# Designing a nanobody against a tetracyclin repressor-like protein

Our target is the Tetracyclin repressor-like C-terminal domain-containing protein from Nitrospirota.

Target sequence: MLEFGLSDPLRRGCMMTNTVMELAPHEKDIALKVSGRLQMAEEGFFQLLTRAKQEGELAKNKDPRALARVLVTMMQGTIVMIKAGTPADAVRQTAEAALSILE

Starting nanobody, numbered sequentially along its chain: QVQLQESGGGLVQAGGSLRLSCAKSGRSSILLKMGWFRQAPGKEREFVAAINVVTGRTNYADSVKGRFTILRDKGMNTAYLQMNSLEPEDTAVYYCAAGKNFRKNSEGKVFWGQGTQVTVSS

Modelled complex:
């Protein structure tokens, strides 16, 4: 997901991250819309991880809700790093480390 | 449950090429590594190649470096093993694998295909 859509979702992800970092504390309506989008992403990861646990892909001792929240956080942090000019190899290494929490 | 289907095995002369395919059935999954292992008669199953289907990072056994190339499709559901410059020593049943990682003391489960025979004649 991250690598295949890096150029396209980079642009969309950068806009969402910028909105959260710059505008959300200052405008209630924008904050509500951004919060909703982050919650939708969390629910998507949660449903994927819950199914993965039921099917034996994710260990039984893993918490799908907690992992989903961490994944959303790391996705946003990765986008910030990209906006800061982090080299592509370092971004990939960071993404691999982040996804390792599923191991 | 994850299911893996290999194809592309067969008989080929030394120096020839084959391409193996492995399709992972189902929707999105968290099994981020796909790879190939092989087992010759009387020997233990050995690692051949792996790819992270999200990042594209590859690993190869020393015995196949430069001759084999592991590839993935855009949908992250299919891995290919392009085998060039085949030698009789490459004769084995080739198994597709999917998992979180392929390390020995990993807590993660590895899912296996049924295997496909590759035979390299002199």
């Amino acid at each position: 997901m991250l690598e295949f859509g890096l150029s396209d979702p980079l642009r969309r992800g950068c806009m969402m991250t910028n909105t959260v970092m710059e505008l959300a504390p200052h405008e209630k309506d924008i904050a509500l819309k951004v919060s909703g989008r982050l919650q939708m992403a969390e629910e998507g990861f949660f449903q994927l991880l819950t199914r993965a646990k039921q099917e034996g892909e994710l260990a039984k001792n893993k918490d799908p809700r907690a992992l989903a929240r961490v994944l959303v956080t790391m996705m946003q942090g990765t986008i910030v790093m990209i906006k800061a000019g982090t080299p592509a190899d370092a971004v990939r290494q960071t993404a691999e480390a982040a996804l390792s929490i599923l191991e | 449950q994850v299911q893996l289907q290999e194809s592309g095995g067969g008989l080929v002369q030394a120096g020839g090429s084959l391409r193996l395919s492995c399709a992972k059935s189902g929707r999105s999954s968290i099994l981020l590594k796909m790879g190939w292992f092989r087992q010759a008669p009387g020997k233990e199953r050995e690692f051949v190649a792996a790819i992270n289907v999200v990042t594209g990072r590859t690993n190869y056994a020393d015995s196949v470096k430069g001759r084999f190339t592991i590839l993935r499709d855009k949908g992250m559901n299919t891995a290919y093993l392009q085998m060039n410059s085949l030698e009789p020593e490459d004769t084995a049943v080739y198994y597709c694998a999917a998992g979180k990682n392929f390390r020995k003391n990993s807590e993660g489960k590895v899912f296996w295909g049924q295997g496909t025979q590759v035979t390299v004649s002199s």

Every structure and every change in binding here is a computer prediction, with nothing measured at the bench.

## Step 1: I30M + T55R

We begin with the binder substitutions I30M in CDR1 and T55R in CDR2. The starting design, our parent, has no reliable placement on the target, so we cannot say what either old residue touches. The predicted effect is negative. The variant's placement is also uncertain, so contacts offer no explanation, and we keep the parent.

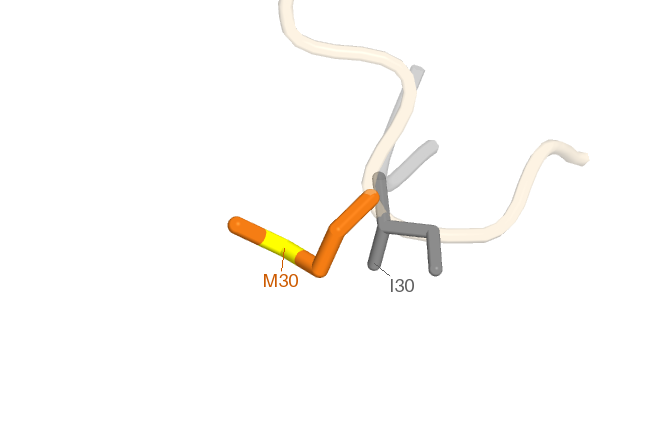
I30M, with the old binder overlaid on the new pose: the old side chain is gray, the new one orange, and target residues, otherwise blue, are too distant to draw. Only one of the repeated predictions is pictured each time, with dashes for its possible hydrogen bonds; the text goes by what most predictions agree on, which may be fewer bonds.

## Step 2: S29E + F111L

S29E adds a negative charge to CDR1, while F111L removes an aromatic ring from CDR3. Neither old residue has a known partner. The pair has a negative predicted effect and is dropped. With no trustworthy pose, we cannot tell why.

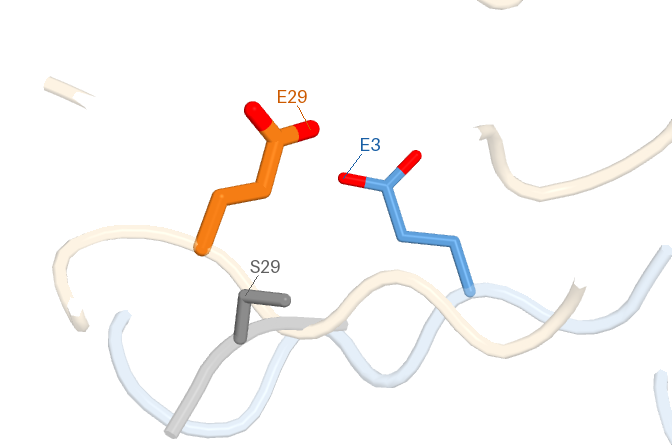
S29E and target E3, with the old binder overlaid on the new pose.

## Step 3: V53L

V53L lengthens a CDR2 side chain whose contacts are unknown. Here the predicted effect is neutral, and the parent stays. The leucine finds no consistent partner on the target, which may be why the extra carbon matters little.

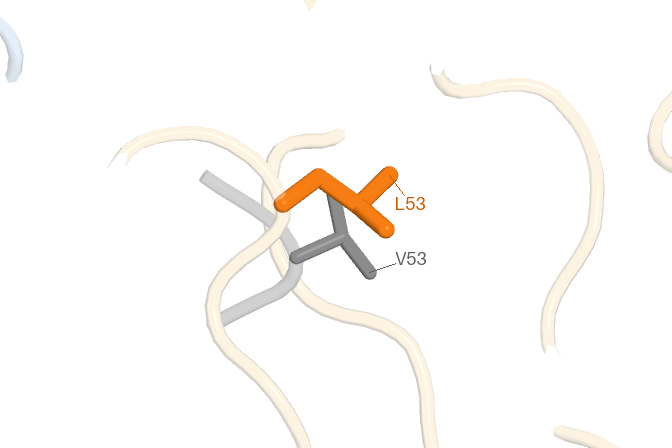
V53L, with no target residue near enough to draw.

## Step 4: I30L

I30L moves the branch point of a CDR1 side chain we still cannot place. The predicted effect is again neutral, so we keep isoleucine. The pose remains unsettled, but similar size and hydrophobicity could explain the tolerance.

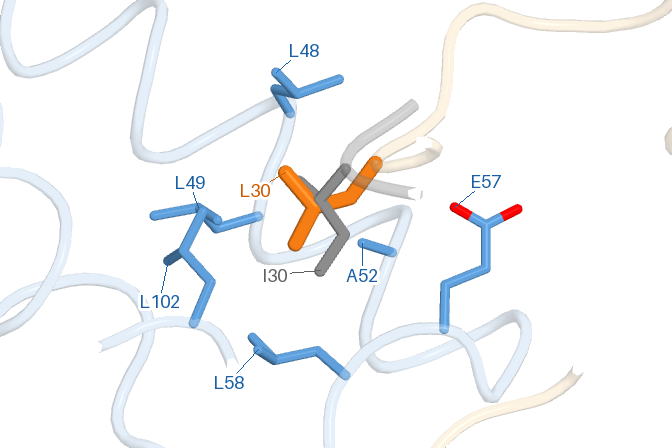
I30L with target L48, L49, A52, E57, L58 and L102.

## Step 5: L31Y + N101K

Now take L31Y in CDR1 with N101K in CDR3, both at positions without established contacts. Their predicted effect is neutral. The tyrosine rests against target E57, and the lysine forms a salt bridge with target E103. These look sensible, but exposed interactions may barely repay the cost of displacing water. Neither substitution is kept.

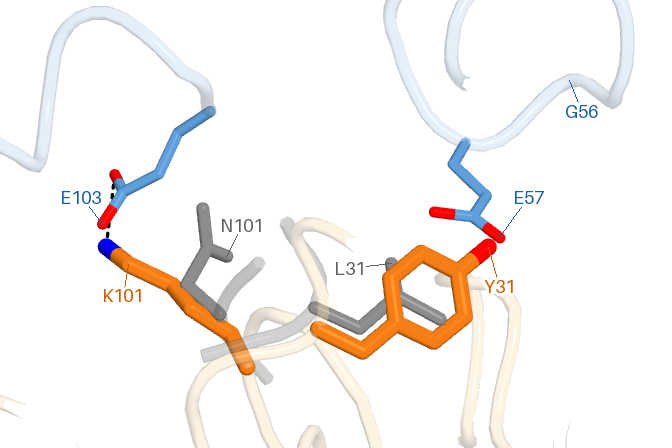
L31Y + N101K with target G56, E57 and E103.

## Step 6: L31M + R103Y

L31M puts a more flexible side chain in CDR1, and R103Y trades a CDR3 charge for a ring. The old residues' partners are unknown. We get a neutral predicted effect and no dependable pose to interpret, so the parent stands.

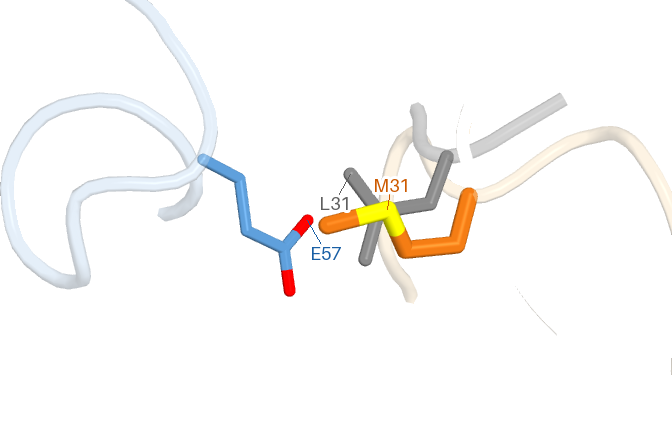
L31M with target E57.

## Step 7: E107D

E107D shortens an acidic CDR3 side chain, also without a defined partner. The predicted effect comes out neutral, and glutamate stays. The aspartate only grazes target A59, so perhaps little depends on its reach.

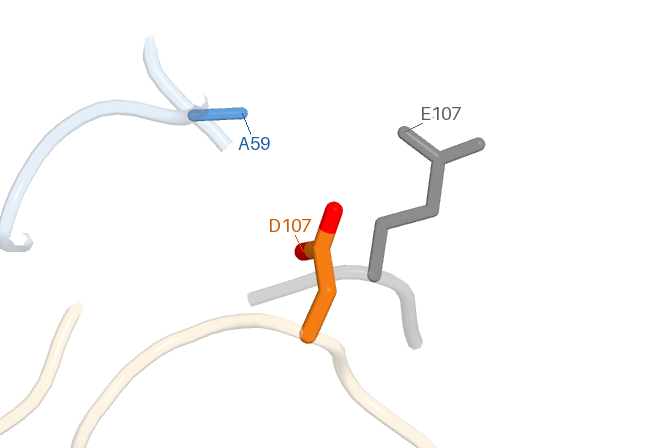
E107D with target A59.

## Step 8: I30F

Back in CDR1, I30F puts an aromatic ring where the isoleucine's surroundings remain uncertain. This time the predicted effect is negative, and we discard it. Since leucine is tolerated, the ring may be too bulky, although we have no reliable pose to confirm that.

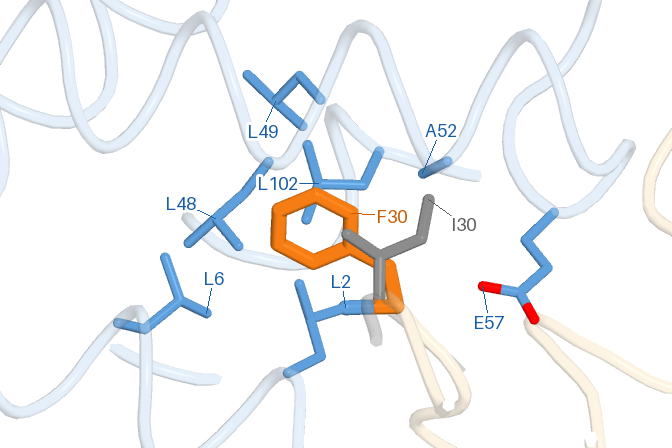
I30F with target L2, L6, L48, L49, A52, E57 and L102.

## Step 9: L31I + G56S

L31I changes branching in CDR1, and G56S replaces a flexible glycine in CDR2. We cannot assign contacts to either original residue. Together they have a negative predicted effect, and the parent is retained. The variant does not settle on the target, leaving the cause open.

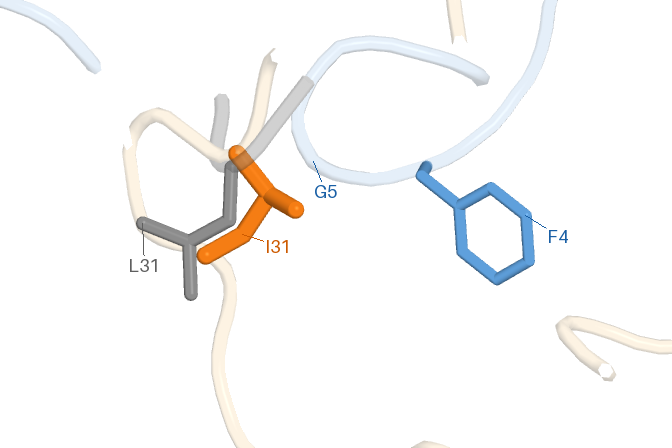
L31I with target F4 and G5, the old binder overlaid on the new pose.

## Step 10: N52R + F111Y

N52R puts a long, positively charged side chain in CDR2, and F111Y adds a hydroxyl in CDR3. Once more, the old contacts are undefined. The predicted effect is positive, and this design becomes the parent.

Binder R52 lies against target E96 and forms a salt bridge with target E103. Binder Y111 leans on target E57 and hydrogen-bonds to it, which a phenylalanine side chain cannot do. Both plausibly help anchor the nanobody on an acidic surface, but they arrive together, so we cannot divide the credit.

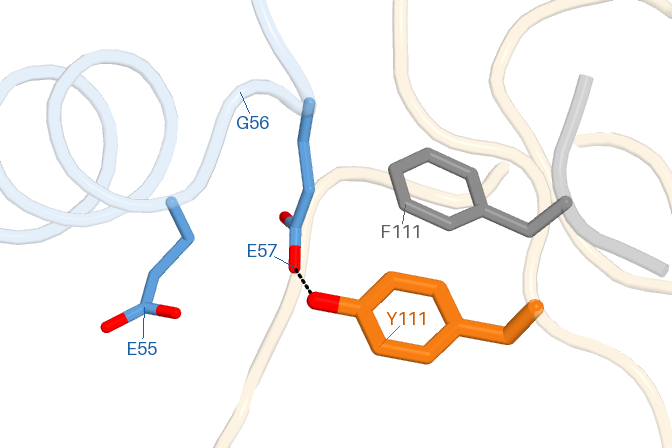
F111Y with target E55, G56 and E57.

## Step 11: K100L

In this parent, CDR3 residue K100 lies against target E103. K100L replaces its charge with a branched hydrocarbon. The substitution has a positive predicted effect, and we carry it forward.

The leucine meets target L58 and L102, while binder N101 takes up contact with target E103. Elsewhere, binder I30 leaves target E57 and L58, and binder V54 leaves target L2. Notice that the lysine has no salt bridge to give up. Covering hydrophobic surface is probably a better use of this position.

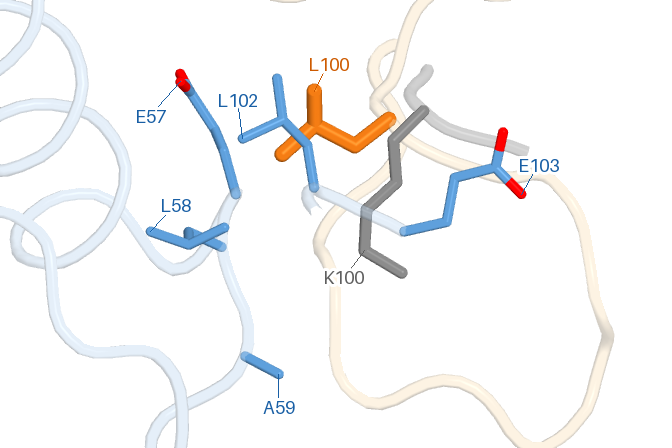
K100L with target E57, L58, A59, L102 and E103.

## Step 12: R57S

Binder R57, in CDR2, rests against E96 on a target helix. R57S makes it small and uncharged. The predicted effect is neutral, so arginine stays. Serine hydrogen-bonds to the same glutamate, perhaps making up for the lost packing.

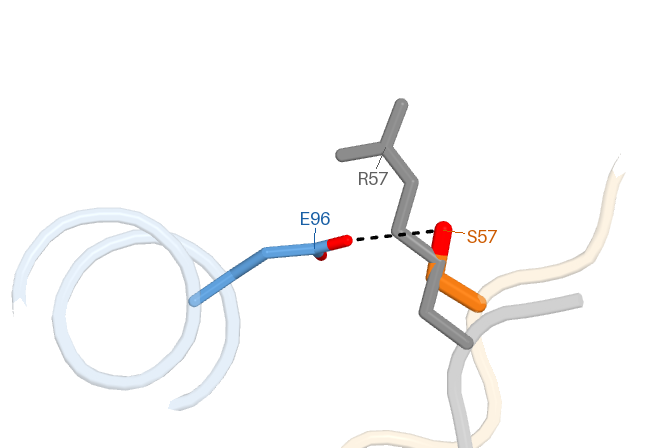
R57S with target E96.

## Step 13: S29L + L31G

In CDR1, S29 has no lasting target contact, while L31 sits against target E57. S29L + L31G effectively moves the leucine two places along the loop. The predicted effect is positive, giving us a new parent.

Binder L29 now covers target E57, and G31 just brushes target L99 and L102. Around them, binder I30 gains target F45, binder K33 forms a salt bridge with target E103, and binder R52 reaches target L99. In exchange, binder L32 and V54 lose target L99, and binder L100 loses target L102. Glycine may let the loop reseat while the new leucine preserves the old one's contact, though neither substitution is tested alone.

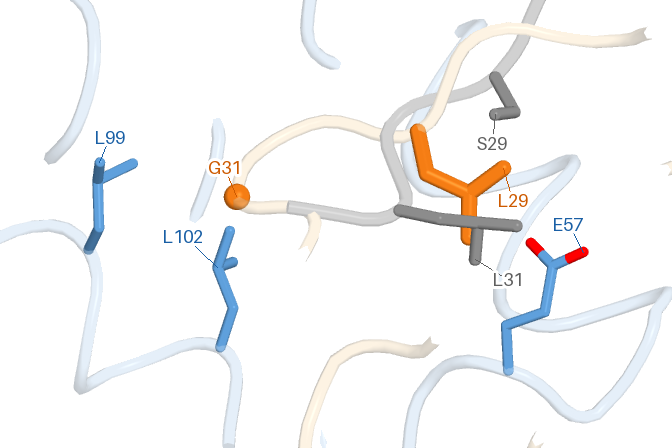
S29L + L31G with target E57, L99 and L102, the old binder overlaid on the new pose.

## Step 14: R103K + E107D

R103K and E107D both preserve charge in CDR3. Binder R103 has no regular partner, whereas E107 touches target A59 and hydrogen-bonds to the backbone of target K60. The predicted effect is neutral, and neither is adopted. The lysine also stays unengaged. The shorter aspartate keeps the packing but loses the hydrogen bond, suggesting that bond contributes little.

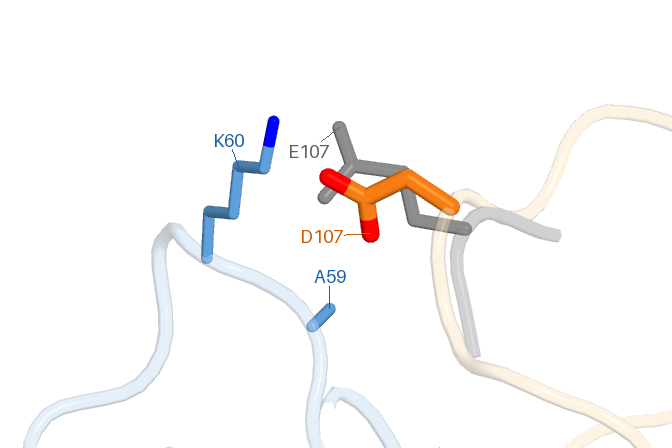
E107D with target A59 and K60.

## Step 15: R57S + N101S

Here R57S comes with N101S, shrinking the binder residues that touch target E96 and E103, respectively. We see a neutral predicted effect and stay with the parent. Each serine keeps its predecessor's partner, which may be enough, even though binder E107 loses its hydrogen bond to the target K60 backbone.

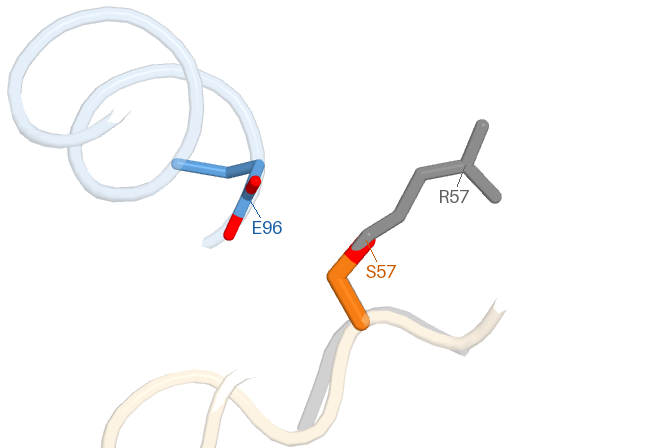
R57S with target E96.

## Step 16: R52I + E107D

Now we combine R52I with E107D. Binder R52 lies along target E96 and L99 and forms salt bridges with target E96 and E103. Binder E107 contacts target A59 and the K60 backbone. The predicted effect is strongly negative, and the pair is rejected.

Isoleucine still touches target E96, but the salt bridges are gone, and the aspartate keeps only target A59. The pose also shifts. Binder R27 loses target R51 and its salt bridge to target E57, binder I30 trades target F45 for A52, and binder L29 picks up target R51 and A52. Because E107D is tolerated in steps 7 and 14, losing the arginine is the likely cause: its charge seems to hold the nanobody in register.

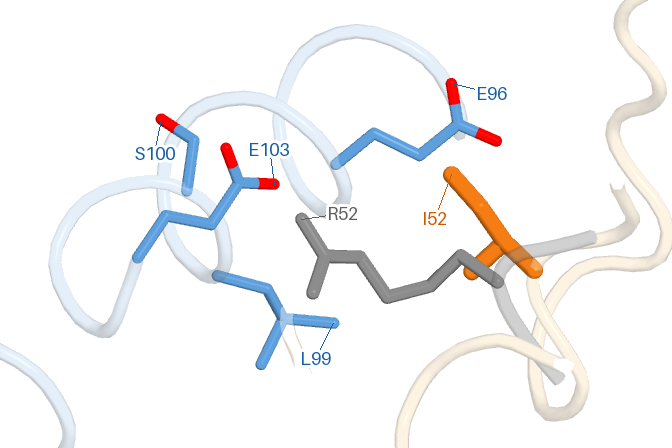
R52I with target E96, L99, S100 and E103.

## Step 17: I30L + N101S

In the current parent, binder I30 nestles among target F45, L48, L49 and L102, and binder N101 touches target E103. We apply I30L + N101S. The predicted effect is neutral, leaving the parent in place.

Leucine keeps those hydrophobic partners except target L48, and serine still touches target E103. Binder K109 gains a hydrogen bond to the target E55 backbone, while binder M76 loses target E3 and binder E107 loses its bond to target K60. The hydrophobic patch apparently accepts either isomer.

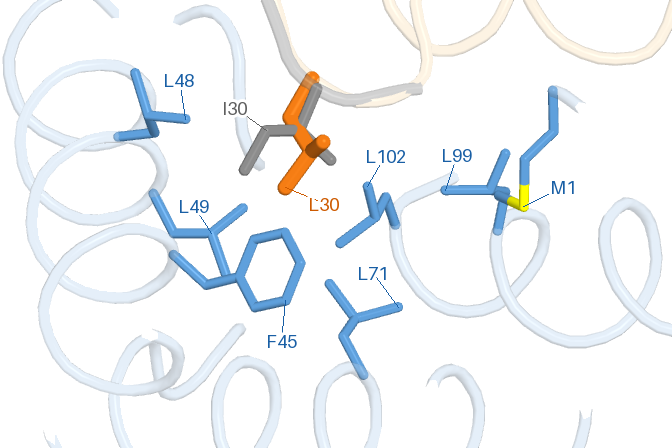
I30L with target M1, F45, L48, L49, L71, L99 and L102.

## Step 18: N101S

N101S on its own shortens the CDR3 asparagine beside target E103. Its predicted effect is neutral, and asparagine stays. Serine makes the same contact, so the amide seems dispensable.

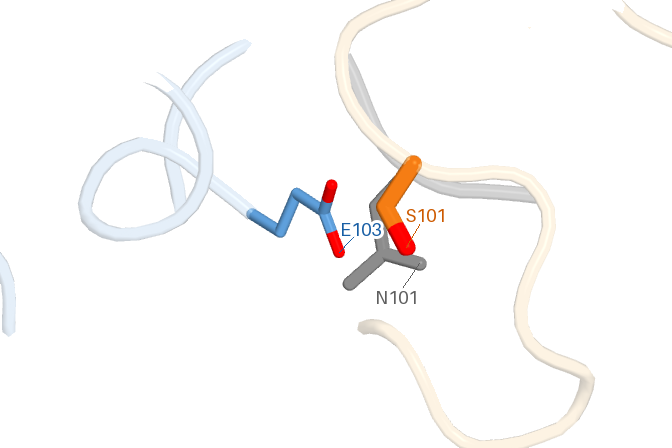
N101S with target E103.

## The design with S29L + L31G + N52R + K100L + F111Y

The best design overall is the parent from step 13. Relative to the start, the predicted effect is strongly positive, and the interface is now modelled with confidence.

Final sequence: QVQLQESGGGLVQAGGSLRLSCAKSGRSLIGLKMGWFRQAPGKEREFVAAIRVVTGRTNYADSVKGRFTILRDKGMNTAYLQMNSLEPEDTAVYYCAAGLNFRKNSEGKVYWGQGTQVTVSS

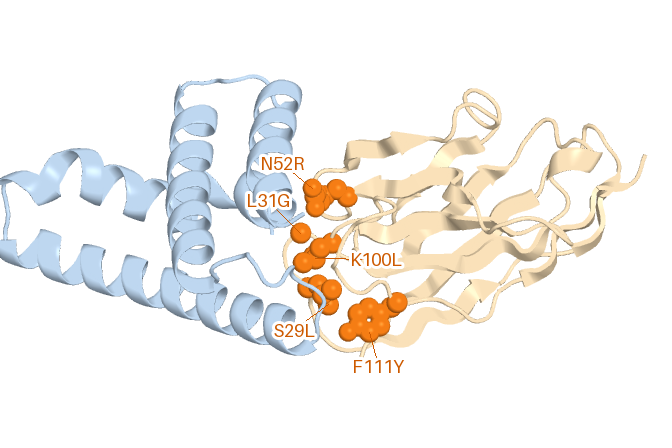
The whole final complex, with the target pale blue, the binder pale orange and the side chains that differ from the start as orange spheres.

So what does this target want? The predictions favor a binder that covers its hydrophobic patch and pairs with the nearby glutamates. The clearest preference is for arginine at binder position 52, bridging target E96 and E103. Binder K33 adds a salt bridge to target E103, and binder T55 a hydrogen bond to target E96.

For the hydrophobic patch, they favor isoleucine or leucine at binder position 30, against target F45, L49 and L102, and leucine over lysine at position 100, against target L58. Around target E57, the favored arrangement has binder Y111 donating a hydrogen bond, R27 supplying a salt bridge and L29 providing packing, with glycine at position 31. Remember that the substitutions at 29, 31 and 111 are supported only as members of pairs.

Binder positions 57 and 101 tolerate serine, and 107 tolerates aspartate, without predicted gain. What the predictions argue against is phenylalanine at position 30, tested only in the unsettled starting design, and above all giving up the long, positively charged side chain at position 52.